User: What surface does this minibinder cover on its target, a peroxiredoxin family protein from Sulfuricurvum sp.?

Target: MSRLEEWKSAPWFKMRSFQGDDINLDAYRGRYVLLSFYRYASCPFCNLRVHESIQKNDYFRSLGLEMIAVFQSPDDKLAEYVGKQPLNYPIIGDPDLQLYRLYRVETSWIGLLKAFLFRPHKILTSVFLRGFFPGSIENEIQRLPADFLINPQGKIEIAYYGKDIGDHIAYETIENVLRNDIIES

Starting binder: NLPDFSKMTPAEIHAKMREDAEAGKIDSPEMVLLYYRFYYRALYKQDPNSPMLKYVKLIIDAIERQL

Predicted structure:
């Protein structure tokens, strides 16, 4: 299975969020969407990234972006871990990995190790400073993150496939796209 | 031929793991598990109260359950 191509239509879906809302990708036409694939609900790197995204959400919404997160954990595990954060955007529990298959989200054993080797600061920040200690693990521990920036016409503008378990698209990359679009509009 | 990790500190094992990962020598879940186990053992010898031990143990246990 090959990765999704940029400038092609984002695969359509309709799912229920952890918060109880129906999330239909077509309803986002007219705005940018950052669709982010995470690992399991208790993952320290995932919780750190969600924490950061919550803090930046109002700013990115002001630039025309909506965020959606997908986890490979069911809703009860989301409630136990990442769902305890003050969430201000939808999180979808996808324990059957339907969206992961649809978006060709990858796994890598070496990618699991690389975060330990090359991202020790994020381990310290997430676990020991923020207290995001790992708990139960649902589905694949070697799941890599992925981020898809979907434009207002429903096309994938950026398909970012993470290289290790802590590798998400840089916020600066997203901001640059949004700001350039505002300037040109 | 794996190096004799029994004589290495956690920092030395971590550096060797980085070197081997960059060289493409770590390409299986069994190798990943082996390196985590050696790191855990060396860390325990150096500091049995390190909070990093619990973190590494959770990773080792999760890999073992999937294999």
């Amino acid at each position: 299975m090959s990765r999704l191509e940029e400038w092609k239509s984002a695969p359509w879906f309709k799912m229920r969020s952890f918060q109880g809302d129906d999330i239909n990708l077509d309803a986002y036409r007219g705005r940018y969407v950052l669709l982010s694939f995470y690992r399991y609900a208790s993952c320290p790197f995932c919780n750190l990234r969600v924490h950061e995204s919550i803090q930046k959400n109002d700013y990115f919404r002001s630039l025309g972006l909506e965020m959606i997160a997908v986890f490979q954990s069911p809703d009860d595990k989301l409630a136990e871990y990442v769902g305890k954060q003050p969430l201000n955007y939808p999180i979808i529990g996808d324990p059957d990995l339907q969206l992961y298959r649809l978006y060709r989200v990858e796994t890598s054993w070496i990618g699991l190790l690389k975060a330990f080797l090359f991202r020790p600061h994020k381990i310290l920040t997430s676990v020991f400073l923020r207290g995001f200690f790992p708990g139960s693990i649902e589905n694949e521990i070697q799941r890599l993150p992925a981020d898809f920036l979907i434009n207002p016409q429903g096309k994938i503008e950026i398909a970012y496939y993470g290289k290790d378990i802590g590798d998400h698209i840089a916020y600066e990359t997203i901001e640059n796209v949004l700001r350039n679009d505002i300037i040109e509009s | 031929n794996l190096p004799d990790f029994s004589k290495m500190t956690p920092a030395e094992i971590h550096a060797k793991m980085r070197e081997d990962a960059e060289a493409g020598k770590i390409d299986s879940p069994e190798m990943v598990l082996l390196y985590y186990r050696f790191y855990y053992r060396a860390l325990y010898k150096q500091d049995p109260n390190s909070p990093m031990l619990k973190y590494v143990k959770l990773i080792i246990d999760a890999i073992e359950r999937q294999l």

Model: Its three helices cover a largely hydrophobic surface. Target helices supply W109, I110, L112, L113, F116, L117, F118, I123, V127 and F128, while loop residues F133, P134, I141 and Q142 extend the site. All structures and binding effects here are computed predictions, not laboratory measurements.

Mutations are always in the 67-residue binder, so numbers above 100 belong to the target. Each candidate is built on and compared with the baseline, the best design so far.

User: M52 in helix 3 rests against target I123. Predict the outcome of M52L on complex formation.

Model: Complex formation is predicted to be about unaffected, so the baseline stays. Leucine leaves I123 and only grazes F128, while binder V56 picks up target F116. The loss and gain may cancel.

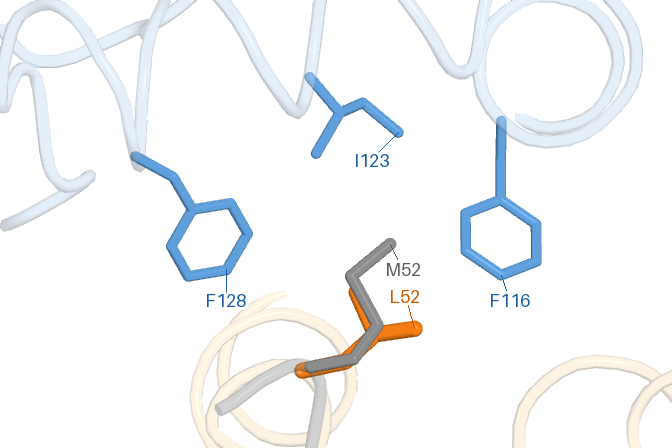
M52L with target F116, I123 and F128, showing the old side chain in gray, the new one in orange and target residues in blue. These views use one predicted model apiece and draw its polar contacts as dashes; the discussion ignores those that don't recur across predictions.

User: Binder loop residue I26 touches target I110 and L113. Q66 in helix 3 lies against W109 and I141, hydrogen bonding to the I141 backbone and Q142. Good or bad for binding: I26M with Q66L?

Model: Very bad, by prediction, and neither is kept. No reliable bound arrangement emerges. Leucine cannot make glutamine's side-chain hydrogen bonds, which may matter, but I26M could share the blame.

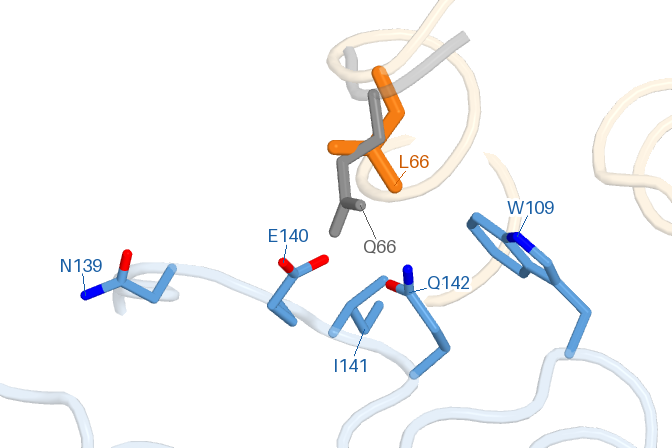
Q66L with target W109, I141 and Q142.

User: The binder's terminal L67 just brushes target W109. Does L67W improve binding, or is it a liability?

Model: It's a predicted liability and is dropped. The binder's placement becomes uncertain, so contacts cannot explain the decline.

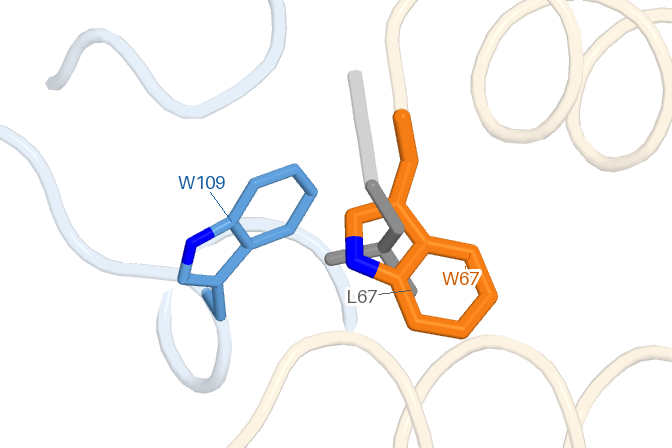
L67W beside target W109.

User: E22 in helix 1 contacts target F118, and Q66 meets W109, I141 and Q142. Is E22V with Q66L harmful or helpful to the complex?

Model: Very harmful in the prediction, with no dependable docking, so the baseline stands. Q66L recurs in a large decline, which casts suspicion on it without isolating it.

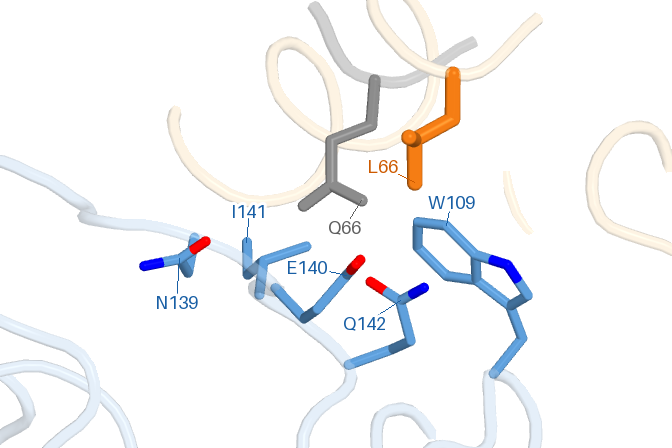
Q66L near target W109 and N139 through Q142.

User: Y36 in helix 2 sits against target L113 and F116. Is Y36M, together with Q66W at the W109, I141 and Q142 site, likely to strengthen binding?

Model: No, it is predicted to weaken it greatly, and both are discarded. The complex is too uncertain to read. Losing an aromatic ring at 36 or replacing a polar amide with bulk at 66 could each contribute.

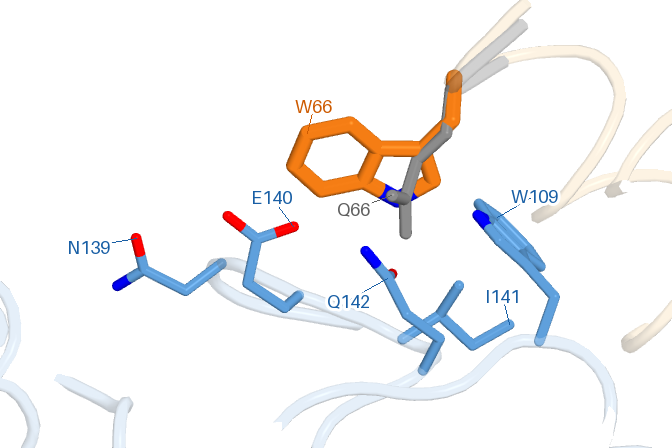
Q66W with target W109, I141 and Q142.

User: K54 in helix 3 touches target F133, while Y36 covers L113 and F116. Predict the outcome of Y36I with K54Q.

Model: Complex formation is predicted to be disfavoured, so the starting design remains the baseline. There is no trustworthy placement. Branched isoleucine may substitute poorly for a flat ring, though K54Q's effect cannot be separated.

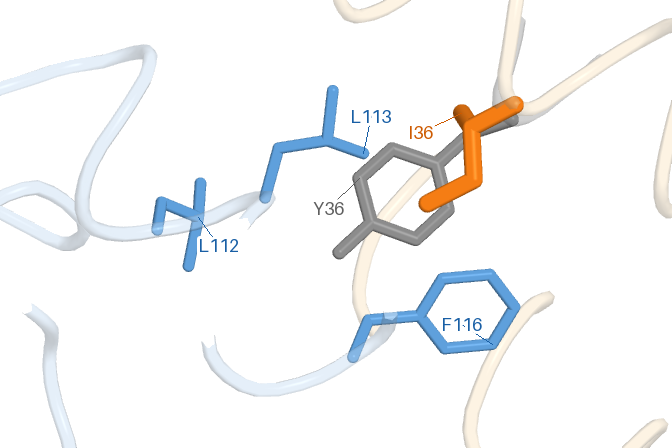
Y36I with target L112, L113 and F116.

User: M17 in helix 1 contacts target L113, F116 and L117, and P51 in helix 3 contacts F128. Good or bad for binding: M17G with P51K?

Model: Good, with a large predicted gain, and both enter the baseline. Glycine hardly reaches L117, lysine keeps the F128 contact, and binder Y35 now meets L113. Removing methionine may let the helices settle differently against the target, but neither mutation can be credited alone.

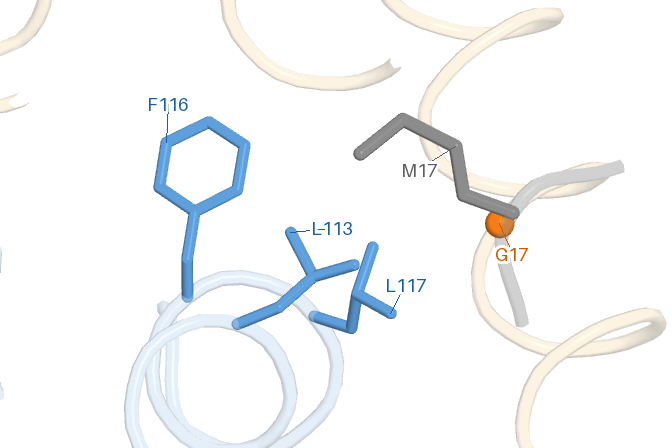
M17G with target L113, F116 and L117.

User: A21 in helix 1 touches target F118 in this baseline. Does A21V improve binding, or is it a liability?

Model: It improves predicted binding and is carried forward. Valine retains F118 and also reaches K114. Its extra methyl groups probably fill space between the aromatic ring and the lysine's hydrocarbon stem.

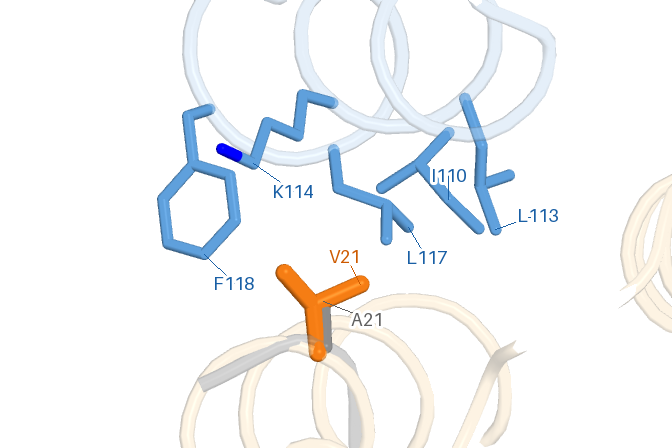
A21V with target K114, L117 and F118.

User: Y36 now hydrogen bonds to the target's L112 backbone, besides touching L113 and F116. Is Y36F harmful or helpful?

Model: Neither; it is modelled as roughly neutral, and tyrosine stays. Phenylalanine loses the hydrogen bond but preserves both packing contacts, suggesting that the ring matters more than the hydroxyl.

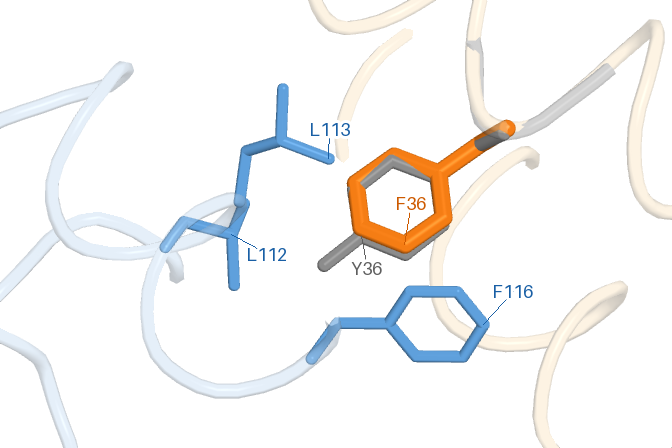
Y36F with target L112, L113 and F116.

User: G17 skims target L117, and K51 leans on F128. Is G17A with K51S likely to strengthen binding?

Model: No, weaker binding is expected, so neither is adopted. Alanine packs against L117, serine still meets F128, and binder Y55 gains F116, but V21 loses F118. The added methyl might displace helix 1, or serine might cover F128 less well than lysine.

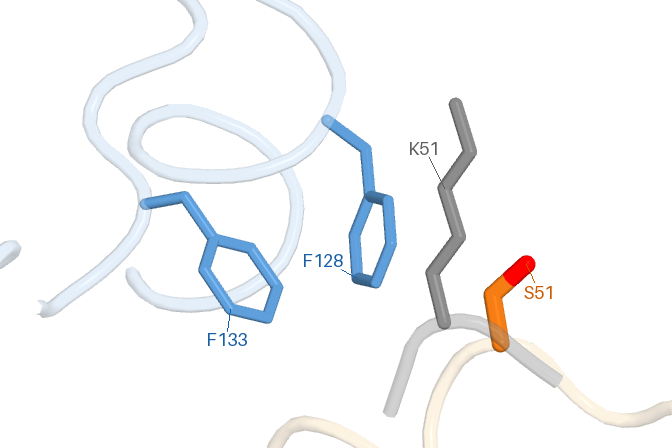
K51S with target F128 and F133.

User: In the current baseline, Q66 rests against target W109 and I141. Predict the outcome of Q66K.

Model: Complex formation is predicted to be disfavoured, and glutamine stays. Lysine keeps W109 and forms a salt bridge with E140, but leaves I141. The charge pair apparently fails to repay the loss of glutamine's fit against this loop.

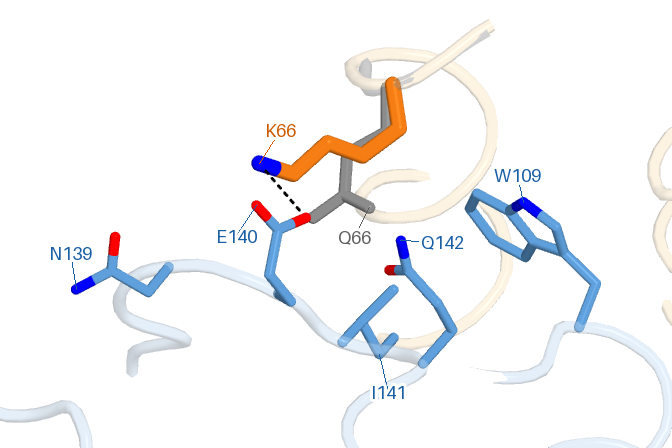
Q66K with target W109, E140 and I141.

User: H14 in helix 1 touches target F116, L117 and P120 and hydrogen bonds to the F116 backbone. Good or bad for binding: H14F?

Model: Neither good nor bad, as computed, so the baseline holds. Phenylalanine keeps the same neighbours without the hydrogen bond. Binder R18 gains a bond to the L117 backbone, K54 meets F133 and Y55 meets F116, which may compensate.

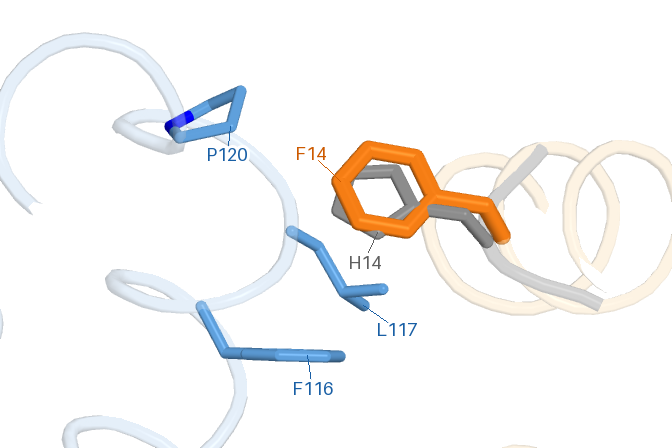
H14F with target F116, L117 and P120.

User: Y35 in helix 2 contacts target L113, and L58 in helix 3 contacts P134. Does Y35F with L58P improve binding, or is it a liability?

Model: It improves modelled binding, and both join the baseline. F35 spans L113, F116 and L117, while P58 retains P134. Binder V21 gains L117, and K51 and K54 reach F133. Phenylalanine may suit the oily patch better, and proline, though often disruptive in helices, may adjust helix 3 usefully. Their separate contributions are unknown.

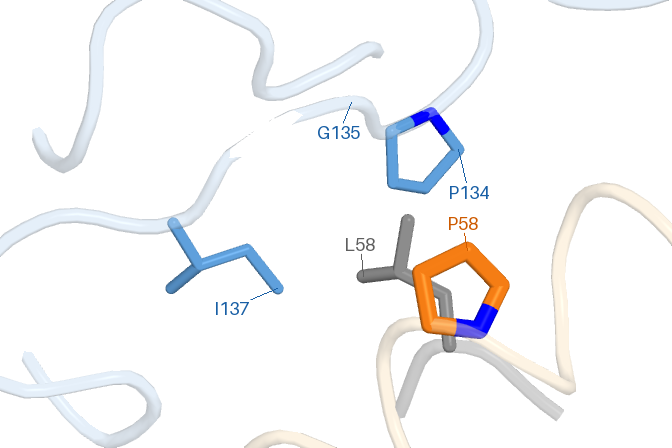
L58P with target P134, G135 and I137.

User: R18 in helix 1 lies along target L117 and F118, and I26 touches I110 and L113. Is R18F with I26N harmful or helpful?

Model: Harmful, by a wide predicted margin, so both are rejected. F18 keeps only F118, and N26 only L113. Binder E22 loses F118 and Q66 loses its packing against I141, although M52 gains F116 and R65 bonds to the I137 backbone. Polar asparagine probably suits this hydrophobic spot poorly, but R18F may also hurt.

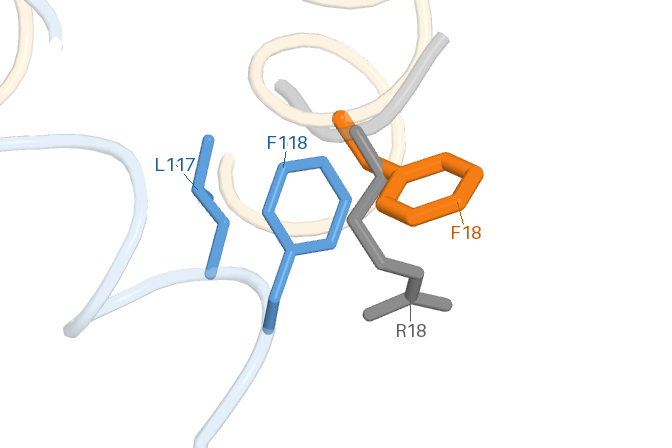
R18F with target L117 and F118.

User: I59 in helix 3 makes only glancing contact with target L112. Is I59F likely to strengthen binding?

Model: No, the prediction is weaker binding, and isoleucine stays. The ring reaches L112, P134 and I141, while binder M52 gains F116 and I63 gains I141. However, Q66 stops packing against I141. The added bulk may disturb that neighbouring fit, outweighing the new contacts.

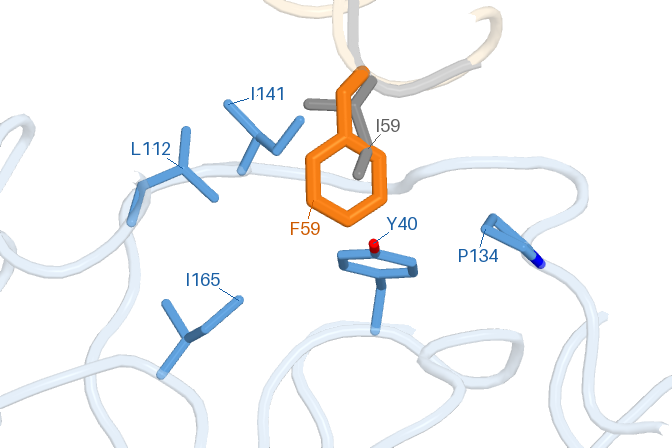
I59F with target L112, P134 and I141.

User: I26 touches target I110 and L113, while Q66 contacts W109 and I141 and hydrogen bonds to the I141 backbone and Q142. Predict the outcome of I26V with Q66L.

Model: Complex formation is predicted to be strongly disfavoured, leaving the baseline unchanged. Valine keeps I110 but loses L113. Leucine preserves the packing without the hydrogen bonds, and binder V56 loses F116. Both shorter reach at 26 and lost polar contacts at 66 are plausible causes.

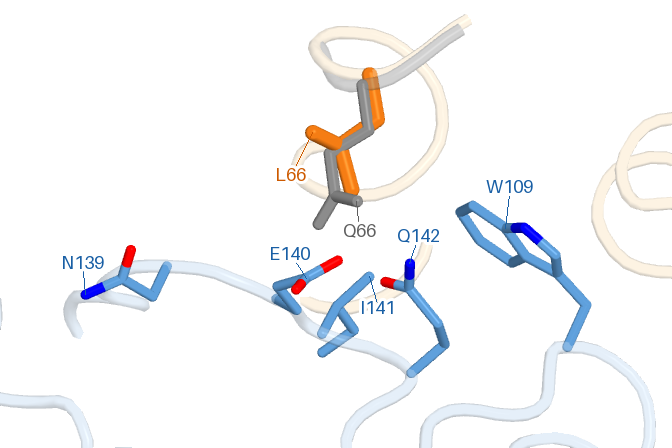
Q66L beside target W109, I141 and Q142.

User: H14 contacts target F116 and L117 and bonds to the F116 backbone, while binder loop residue D27 grazes I110. Good or bad for binding: H14F with D27V?

Model: Neither; predicted binding is about the same, so the pair is not kept. F14 loses the hydrogen bond, retains the packing and adds P120, while V27 still scarcely reaches I110. Binder R18 bonds to the L117 backbone and M52 meets F116, perhaps offsetting the loss.

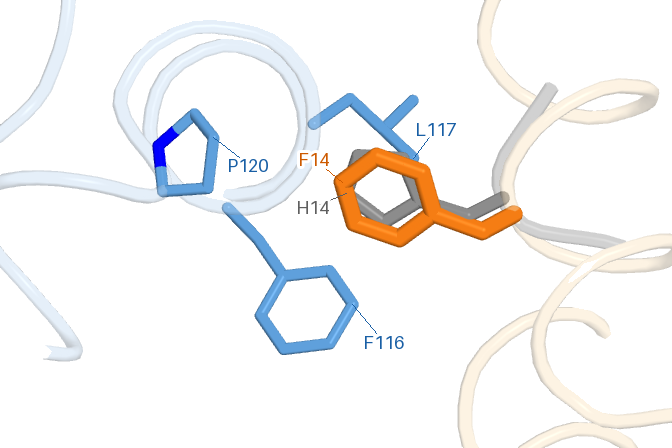
H14F beside target F116, L117 and P120.

User: I26 covers target I110 and L113, and Y36 covers L113 and F116 while bonding to the L112 backbone. Does I26K with Y36G improve binding, or is it a liability?

Model: It's a severe predicted liability and is discarded. Neither new residue holds a consistent target contact. Binder V21 loses L117, Y55 loses I123 and V56 loses F116, while V21 and D27 gain I110 and M52 gains F116. Stripping hydrophobic cover from around L113 probably unsettles the wider interface.

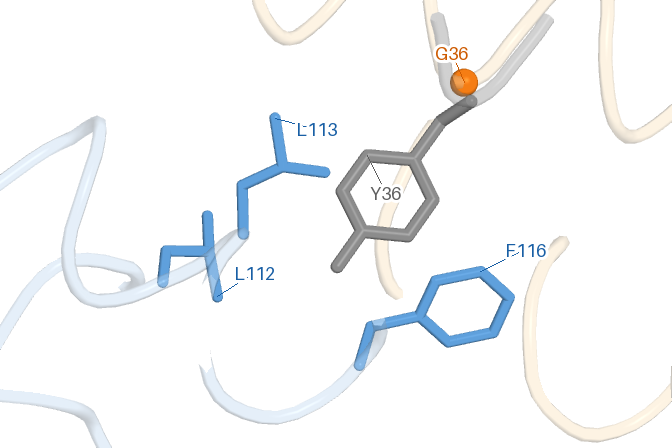
Y36G with target L112, L113 and F116.

User: Which design comes out best overall?

Model: The one carrying M17G, A21V, Y35F, P51K and L58P. It is predicted to bind far better than the start, with a confidently modelled interface.

Final binder: NLPDFSKMTPAEIHAKGREDVEAGKIDSPEMVLLFYRFYYRALYKQDPNSKMLKYVKPIIDAIERQL

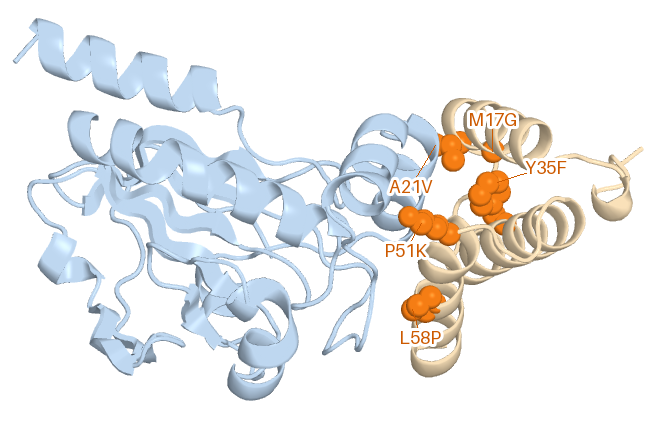
The whole final complex, with the target in pale blue, the binder in pale orange and side chains that differ from the start as orange spheres.

User: What does this target want from a binder?

Model: The predictions favour close hydrophobic cover of target L113, F116, L117 and F118. Binder V21 supplies a small branched side chain, and F35 and Y36 supply rings, with tyrosine or phenylalanine serving at 36. Position 14 accepts histidine or phenylalanine, and R18 and E22 flank F118. Isoleucine at 26 bridges I110 and L113. Every candidate replacing it fares far worse, though each carries a second mutation.

Elsewhere, binder P29, V32 and I63 gather around target W109, and Y55 covers I123, V127 and P134. Position 66 appears to want glutamine, which can both pack and hydrogen bond at I141 and Q142. G17 with K51, and F35 with P58, are supported as pairs.

The predictions argue against bulky aromatics at 59 or 67, trading Q66 for a salt bridge and, more tentatively, polar residues at 26 or losing the ring at 36. They favour side chains that fit the hydrophobic surface without dislodging their neighbours.